Reviewing a 68-residue minibinder designed against the ribosomal protein bL9

The target is the large ribosomal subunit protein bL9 from Pseudomonadota, with this sequence: MSAVELILLQRVENLGQMGDVVKVKPGYARNFLLPQGKAIRANALNRERFERERVQLEALNLKRREEAERLSERMHGLSVVLIRQAGDSGSLYGSVTTRDIAEAATAAGLTVARTQVILENPIKQLGLYDVRVALHPEVSIPVTVNVARSEEEAERQARGEEIGVEKEEPSGFVEEALEETVEAPAEA
The binder begins as this sequence: GISEEEFESLLRIMFYQFEFAYELYLEALEEAGEDEEEEEEEREDFLRFFRAFLRRLERLVEEFEASQ

Computed backbone of the complex, before any changes:
């Protein structure tokens, strides 16, 4: 109900930069900012303490940002394969969630939590998806999520080969007379 | 790695964050009063914070020890 004042220890998207004093609801402070170590209470003593620690905090934030940038470069073009059962139409019997993607990315050498994976809706179809993963507040990368029935199908899908769901031009005018083609963002 | 000064600095900051989070928790309990469901929610929220705090503390200690 009443706002609390905090000093930010790092940049927080849509809130402020390191060193900014911000007012937030107590719930946001307790449930988001404090558990993740992103802020401290803004009072006279802590302002002095922050200023004494500023140089070290800036160095740490820069080091972590540089590490995220190097990881982003090393993981350029990262693709993860998720093998799922699907019907003939390409519809999955279940779905692919942020947890599934985080686990696959971690197994591929990009250690991330599911909260770092940006996915509005679970994936329910076979295909290639570009899913953003936040490595740092200022650094994110797209990860290609390749959902296929098998490793062999995943390789074919990655090369751009048809798997019977997309680019049905030949079959579209021969046996599939009426269909709503290309409704998905198939800019892959 | 981290230096002794960095370790001590982060540790102090973590304690101030804990103290404030605990104060917020106590205030929320007082506002909940007789509402048992709200009290349970507030307690679970604090425990979630506390578990995150413990993980951060453990990682900080490990990072410092690895720098020896």
């Amino acid at each position: 109900m009443s706002a609390v004042e905090l000093i930010l220890l790092q940049r927080v998207e849509n809130l402020g930069q390191m060193g900014d004093v911000v007012k937030v609801k107590p719930g946001y402070a307790r449930n988001f900012l404090l558990p993740q170590g992103k802020a401290i209470r803004a009072n006279a003593l802590n302002r002095e303490r922050f200023e004494r620690e500023r140089v070290q905090l800036e160095a740490l934030n820069l080091k972590r940002r540089e590490e995220a940038e190097r990881l982003s470069e090393r993981m350029h073009g990262l693709s993860v394969v998720l093998i799922r059962q699907a019907g003939d139409s390409g519809s999955l019997y279940g779905s692919v969630t942020t947890r599934d993607i985080a686990e696959a990315a971690t197994a591929a050498g990009l250690t991330v939590a599911r909260t770092q994976v940006i996915l509005e809706n679970p994936i329910k179809q076979l295909g290639l998806y570009d899913v953003r993963v936040a490595l740092h507040p200022e650094v994110s990368i797209p990860v290609t999520v390749n959902v296929a029935r098998s490793e062999e199908e995943a390789e074919r899908q990655a090369r751009g080969e048809e798997i019977g769901v997309e680019k049905e031009e030949p079959s579209g005018f021969v046996e599939e007379a009426l269909e709503e083609t290309v409704e998905a963002p198939a800019e892959a | 790695g981290i230096s002794e000064e960095e370790f001590e600095s982060l540790l102090r900051i973590m304690f101030y964050q804990f103290e404030f989070a605990y104060e917020l928790y106590l205030e929320a309990l007082e506002e909940a009063g007789e509402d048992e469901e709200e009290e349970e929610e507030e307690r679970e929220d604090f425990l979630r914070f506390f578990r995150a705090f413990l993980r951060r503390l453990e990682r900080l200690v490990e990072e410092f020890e690895a720098s020896q």
Every structure and every binding effect described here is computed, not measured in a laboratory.

Trial 1 makes a single mutation, Leu10Glu, in the binder's first helix. Predicted binding is improved, and the mutation is carried into the parent sequence. Leu10 packs against the target's Leu60. Glu10 keeps that contact and adds a salt bridge with the target's Arg64. A likely reason is charge: an acidic side chain suits a spot beside a basic one. Nearby, binder residues Ile2, Glu6 and Ile13 also pick up contacts, with the target's Leu60, Lys63 and Ile40 respectively.

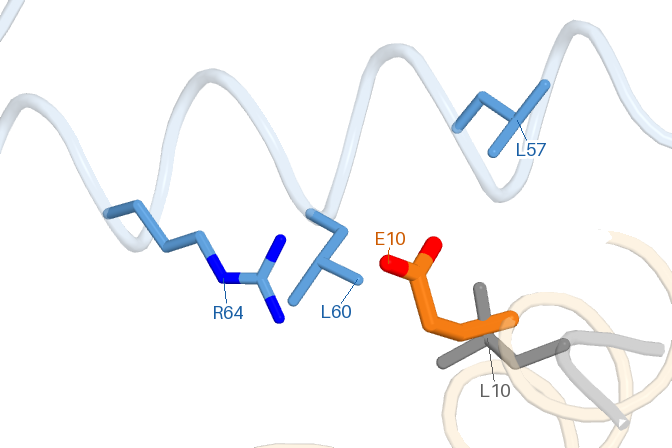
Leu10Glu in close-up, with the old side chain in gray, the new one in orange, and the target's Leu57, Leu60 and Arg64 in blue. Dashes in these pictures mark polar contacts in a single prediction; the description keeps to bonds found in a majority of the models.

Trial 2 combines Ser3Asn, in the loop before the first helix, with Ala21Val, within that helix. With both in place, predicted binding is reduced, so the parent sequence stays as it was. Ser3 has only marginal contact with the target's Gln56 and Lys63, and Asn3 has no lasting contact at all. Ala21 just grazes the target's Leu34, whereas Val21 packs against it. Binder Glu6 also loses its packing on the target's Gln56. The extra contact at position 21 makes the result hard to explain, and the pair cannot be separated.

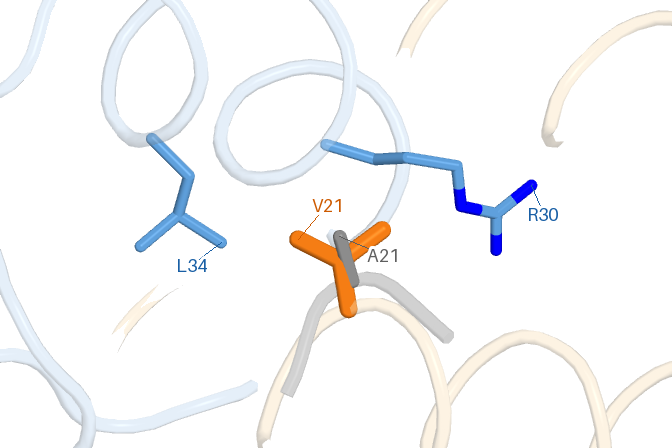
Ala21Val in close-up, with the target's Arg30 and Leu34.

Trial 3 pairs Ile2Glu, in the starting loop, with Ala52Val, in the second helix. Predicted binding is greatly reduced, and neither mutation is kept. In the parent sequence, Ile2 packs on the target's Leu60 and Ala52 on its Pro35. The changed binder has no reliably predicted placement on the target, so there are no new contacts to read. One possible cause is that Glu2 puts a charge where a greasy side chain had met a leucine, but Ala52Val may matter as much.

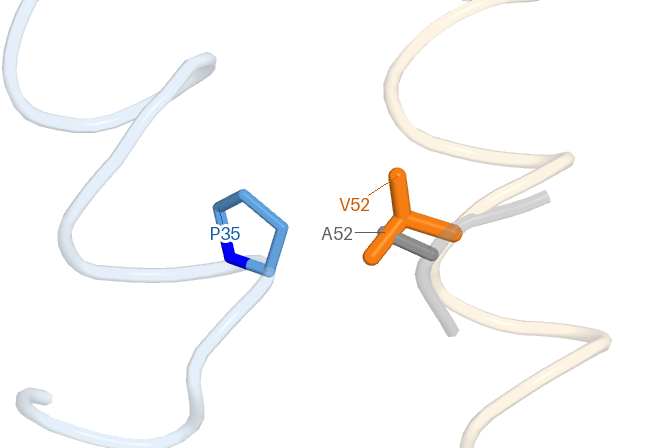
Ala52Val in close-up, with the target's Pro35.

Trial 4 brings together Gln17Tyr and Leu24Met in the first helix and Glu42Asp in the second. The outcome is greatly reduced predicted binding, and the parent sequence is retained. Gln17 packs on the target's Leu34, Gly37 and Ile40, and its side chain hydrogen-bonds to the backbone of Ala39. Leu24 packs on the target's Arg30, and Glu42 forms a salt bridge with that same arginine. No dependable pose is predicted for the triple mutant. Tyrosine's bulk at the closely surrounded position 17 is a plausible problem, though the trial cannot single it out.

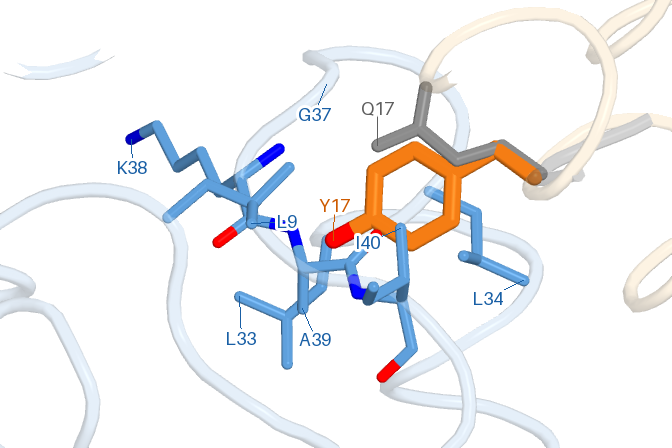
Gln17Tyr in close-up, laid onto the earlier design's pose, with the target's Leu9, Leu33, Leu34, Gly37, Lys38, Ala39 and Ile40.

Trial 5 returns to position 21 in the first helix with Ala21Gly alone. Predicted binding is essentially unchanged, and the parent sequence keeps its alanine. Both side chains make only slight contact with the target's Leu34, which probably explains why removing a methyl group matters so little. Binder Ile13 does lose its packing on the target's Ile40, without a visible penalty.

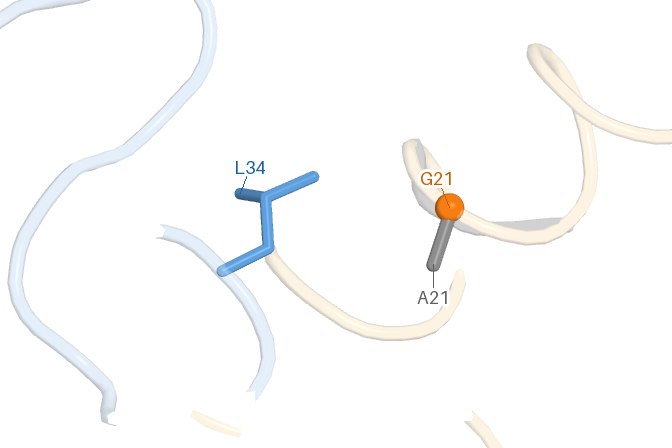
Ala21Gly in close-up, with the target's Leu34.

Trial 6 joins Glu6Asp + Ser9Leu, both near the beginning of the first helix. Predicted binding is improved, and both mutations enter the parent sequence. Glu6 has a salt bridge with the target's Lys63 and packs on Gln56 and Lys63; Asp6 instead hydrogen-bonds to Gln56 and packs on Leu60. Ser9 hydrogen-bonds to the target's Glu53 and touches Gln56, while Leu9 packs on Glu53, Gln56 and Leu57. The larger nonpolar side chain probably suits the target's Leu57, but the gain belongs to the pair. Other contacts shift both ways: the backbone of binder Glu5 gains a hydrogen bond to Gln56, and that of Gly1 loses one to Lys63.

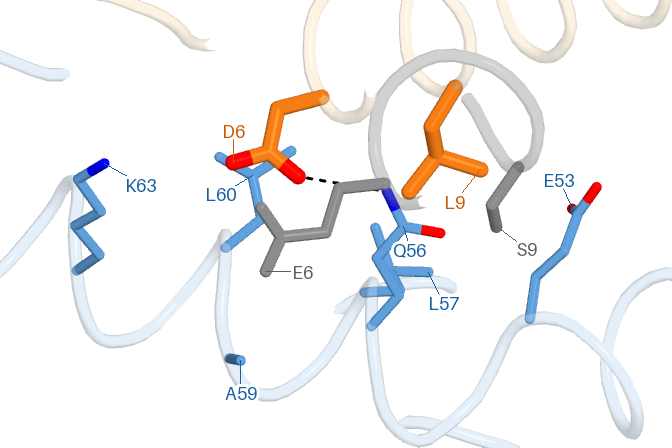
Glu6Asp and Ser9Leu in close-up, with the target's Glu53, Gln56, Leu57, Ala59, Leu60 and Lys63.

Trial 7 changes three first-helix residues at once: Ile13His + Phe15Gly + Tyr25Phe. Together they leave predicted binding improved, and all three are carried forward. Ile13 packs on the target's Leu9; His13 keeps that contact, adds Leu57 and hydrogen-bonds to Glu53. Position 15 has no lasting target contact before or after, and position 25 only brushes the target's Arg30 in both versions. The contacts therefore point to His13, whose ring can both pack and hydrogen-bond, but they do not prove that it accounts for the gain.

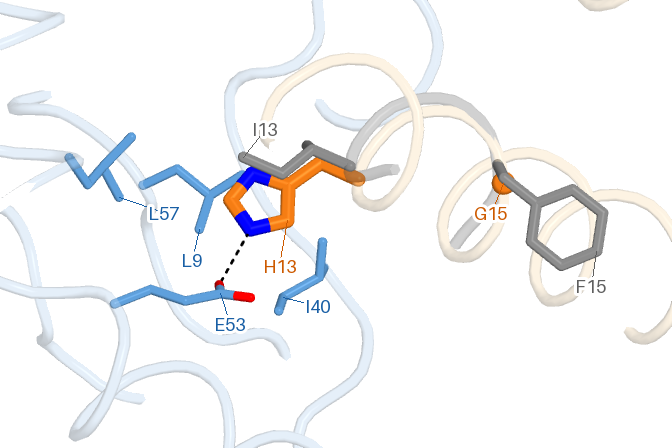
Ile13His and Phe15Gly in close-up, with the target's Leu9, Ile40, Glu53 and Leu57.

Trial 8 tests Arg56Glu by itself, in the second helix. Predicted binding is greatly reduced, and Arg56 stays in the parent sequence. Arg56 packs on the target's Gln36, a contact that Glu56 does not replace. Elsewhere, binder Glu27 gains a salt bridge with the target's Arg41, and Ala52 packs on Pro35. The shorter, oppositely charged side chain may be unsuited to this spot, yet one lost contact hardly accounts for so large a drop.

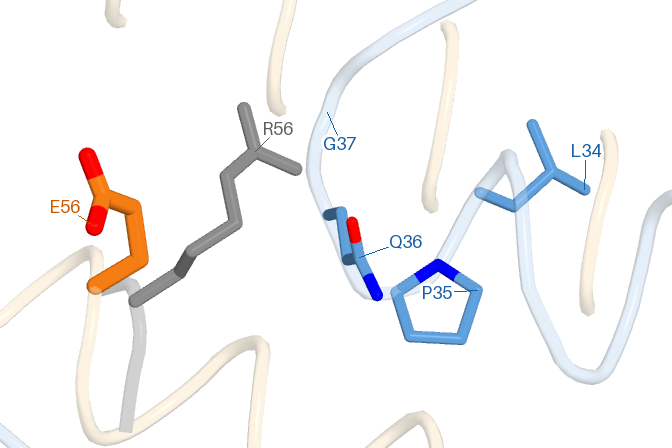
Arg56Glu in close-up, with the target's Leu34, Pro35, Gln36 and Gly37.

Trial 9 applies Tyr16Phe + Phe20Tyr + Ala28Val along the first helix. Predicted binding is greatly reduced, and the parent sequence does not change. There, Tyr16 packs on the target's Ile40 and Arg49, Phe20 sits against Val4, Leu6, Leu34 and Arg41, and Ala28 barely reaches Arg30. The triple mutant has no trustworthy predicted pose. Tyr20 would bring a polar hydroxyl into a largely nonpolar group of residues, which may be harmful, but the other two mutations cannot be cleared.

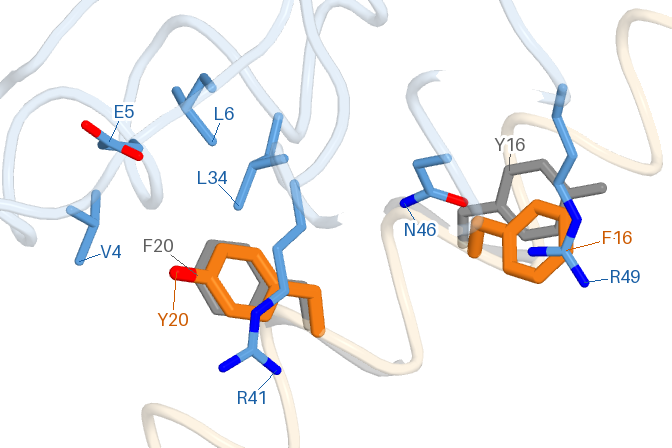
Phe20Tyr and Tyr16Phe in close-up, laid onto the earlier design's pose, with the target's Val4, Glu5, Leu6, Leu34, Arg41, Asn46 and Arg49.

Trial 10 revisits position 20 with Phe20Trp alone. Predicted binding is about the same, so phenylalanine remains. Trp20 keeps every contact made by Phe20, with the target's Val4, Leu6, Leu34 and Arg41, and adds Ile40. Both are large aromatic side chains, which probably explains why one can stand in for the other. The added contact brings no predicted benefit.

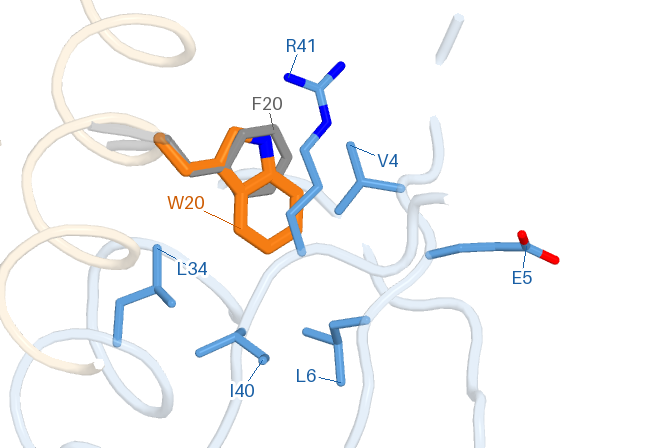
Phe20Trp in close-up, with the target's Val4, Glu5, Leu6, Leu34, Ile40 and Arg41.

Trial 11 combines Glu5Ser, near the beginning of the first helix, with Glu23Arg, farther along it. Predicted binding is effectively unchanged, and neither mutation is adopted. The backbone at position 5 keeps its hydrogen bond to the target's Gln56, and the Ser5 side chain adds another. At position 23, a salt bridge with the target's Arg41 gives way to two like charges close together. The new hydrogen bond may offset that loss, though the pair leaves this open.

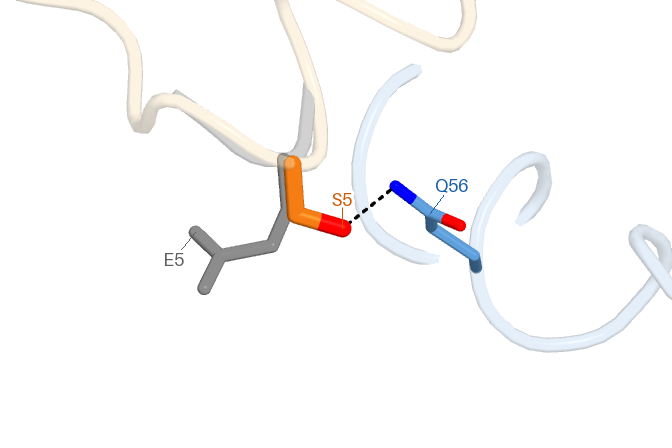
Glu5Ser in close-up, with the target's Gln56.

Trial 12 places Asp45Arg + Phe49Tyr in the second helix. Predicted binding is greatly reduced, and the parent sequence stands. Asp45 forms a salt bridge with the target's Arg30; Arg45 puts a like charge near it, while hydrogen-bonding to Asn31. Tyr49 still packs on Leu34 and Pro35, as Phe49 does. Repulsion between the two arginines is the likelier cause, although Phe49Tyr is not ruled out.

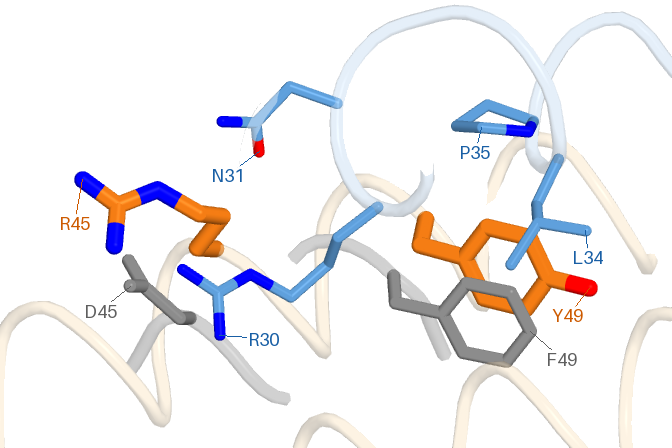
Phe49Tyr and Asp45Arg in close-up, with the target's Arg30, Asn31, Leu34 and Pro35.

Trial 13 introduces Gln17Met and Phe25Tyr in the first helix with Phe49Gln in the second. Predicted binding is much the same, and the parent sequence is kept. Met17 gives up the hydrogen bond to the backbone of the target's Ala39 but packs on Leu9, Leu34, Gly37, Ala39 and Ile40. Position 25 still only skims Arg30. Gln49 leaves Leu34, keeps Pro35, and hydrogen-bonds to Arg30 and Asn31. Binder Phe53 now packs on Leu34 and Pro35, while Asp45 loses its salt bridge with Arg30. New contacts seem to balance lost ones.

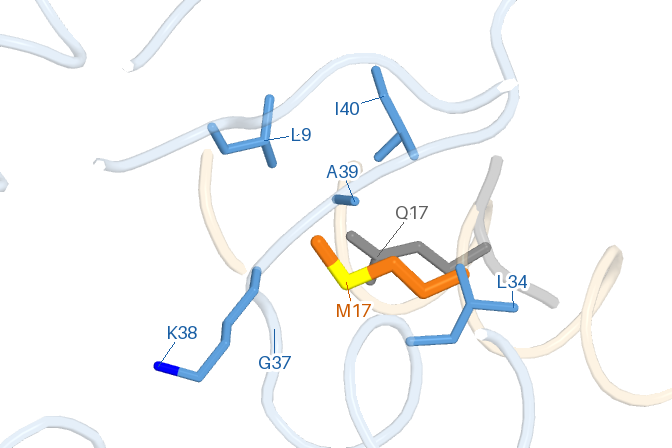
Gln17Met in close-up, with the target's Leu9, Leu34, Gly37, Lys38, Ala39 and Ile40.

Trial 14 makes one mutation, Ala28Gln, in the first helix. Predicted binding is unchanged for practical purposes, and alanine stays. Either side chain only just meets the target's Arg30, so the longer, polar one probably has little to act on. Binder Gln17 loses its packing on Gly37, with no clear cost.

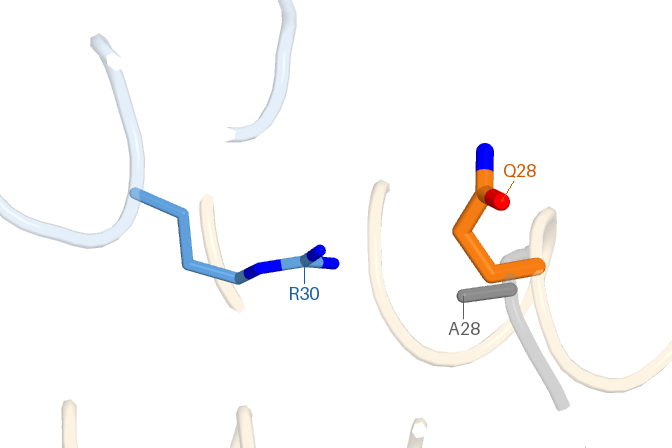
Ala28Gln in close-up, with the target's Arg30.

Trial 15 alters three first-helix positions: Glu10Gln + Arg12Lys + Gln17Asp. Predicted binding is greatly reduced, and none of the three is kept. In the parent sequence, Glu10 and Arg12 form salt bridges with the target's Arg64 and Glu53, and Gln17 makes the contacts described earlier. No firm pose is predicted afterwards. Asp17 would set a charge among mostly nonpolar neighbors, one possible cause among three.

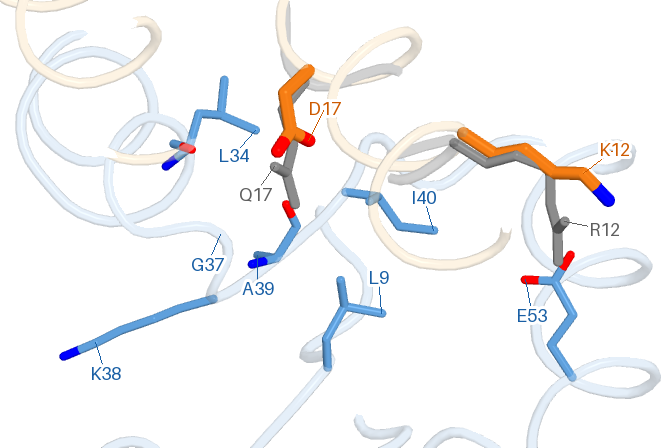
Gln17Asp and Arg12Lys in close-up, with the target's Leu9, Leu34, Gly37, Lys38, Ala39, Ile40 and Glu53.

The best design overall is the parent sequence as it stood after trial 7, carrying Glu6Asp, Ser9Leu, Leu10Glu, Ile13His, Phe15Gly and Tyr25Phe. Its predicted binding is greatly improved over the starting sequence: GISEEDFELELRHMGYQFEFAYELFLEALEEAGEDEEEEEEEREDFLRFFRAFLRRLERLVEEFEASQ

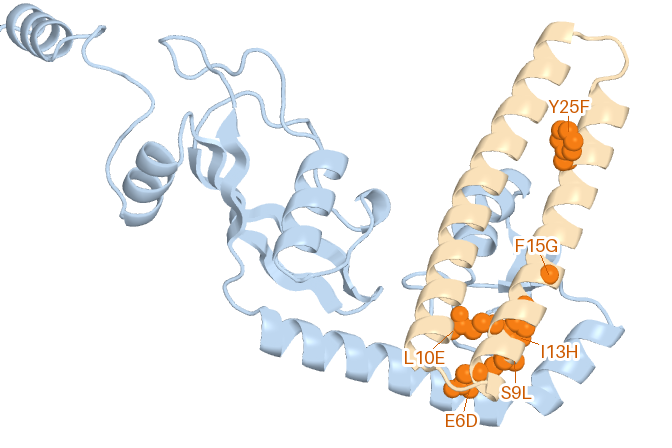
The whole final complex, with the target in pale blue, the binder in pale orange, and the side chains that differ from the start as orange spheres.

For this target, the predictions favor a first helix that mixes charge, polarity and nonpolar surface. Position 10 wants an acid facing the target's Arg64, the best-isolated gain here. Leucine at 9 and histidine at 13 suit the stretch around Glu53 and Leu57, though each arrived with other mutations. Position 20 wants a large aromatic side chain, phenylalanine or tryptophan; tyrosine is suspect but was never tested alone. Position 17 accepts glutamine and apparently methionine, while tyrosine and aspartate appear only in combinations that fared badly. Positions 21 and 28 lie at the edge of the contact and offer little to gain.

On the second helix, Arg56 should stay, since its reversal to glutamate is damaging on its own. Acids at 42 and 45 match the target's Arg30. Losing the contact at 45 appears tolerable, but placing an arginine there is best avoided. Position 49 can pack through phenylalanine, and glutamine seems acceptable in the combination tried. Matching charge to the target's arginines is a sound general guide, but not a strict rule: Glu23Arg, paired with Glu5Ser, carried no predicted cost.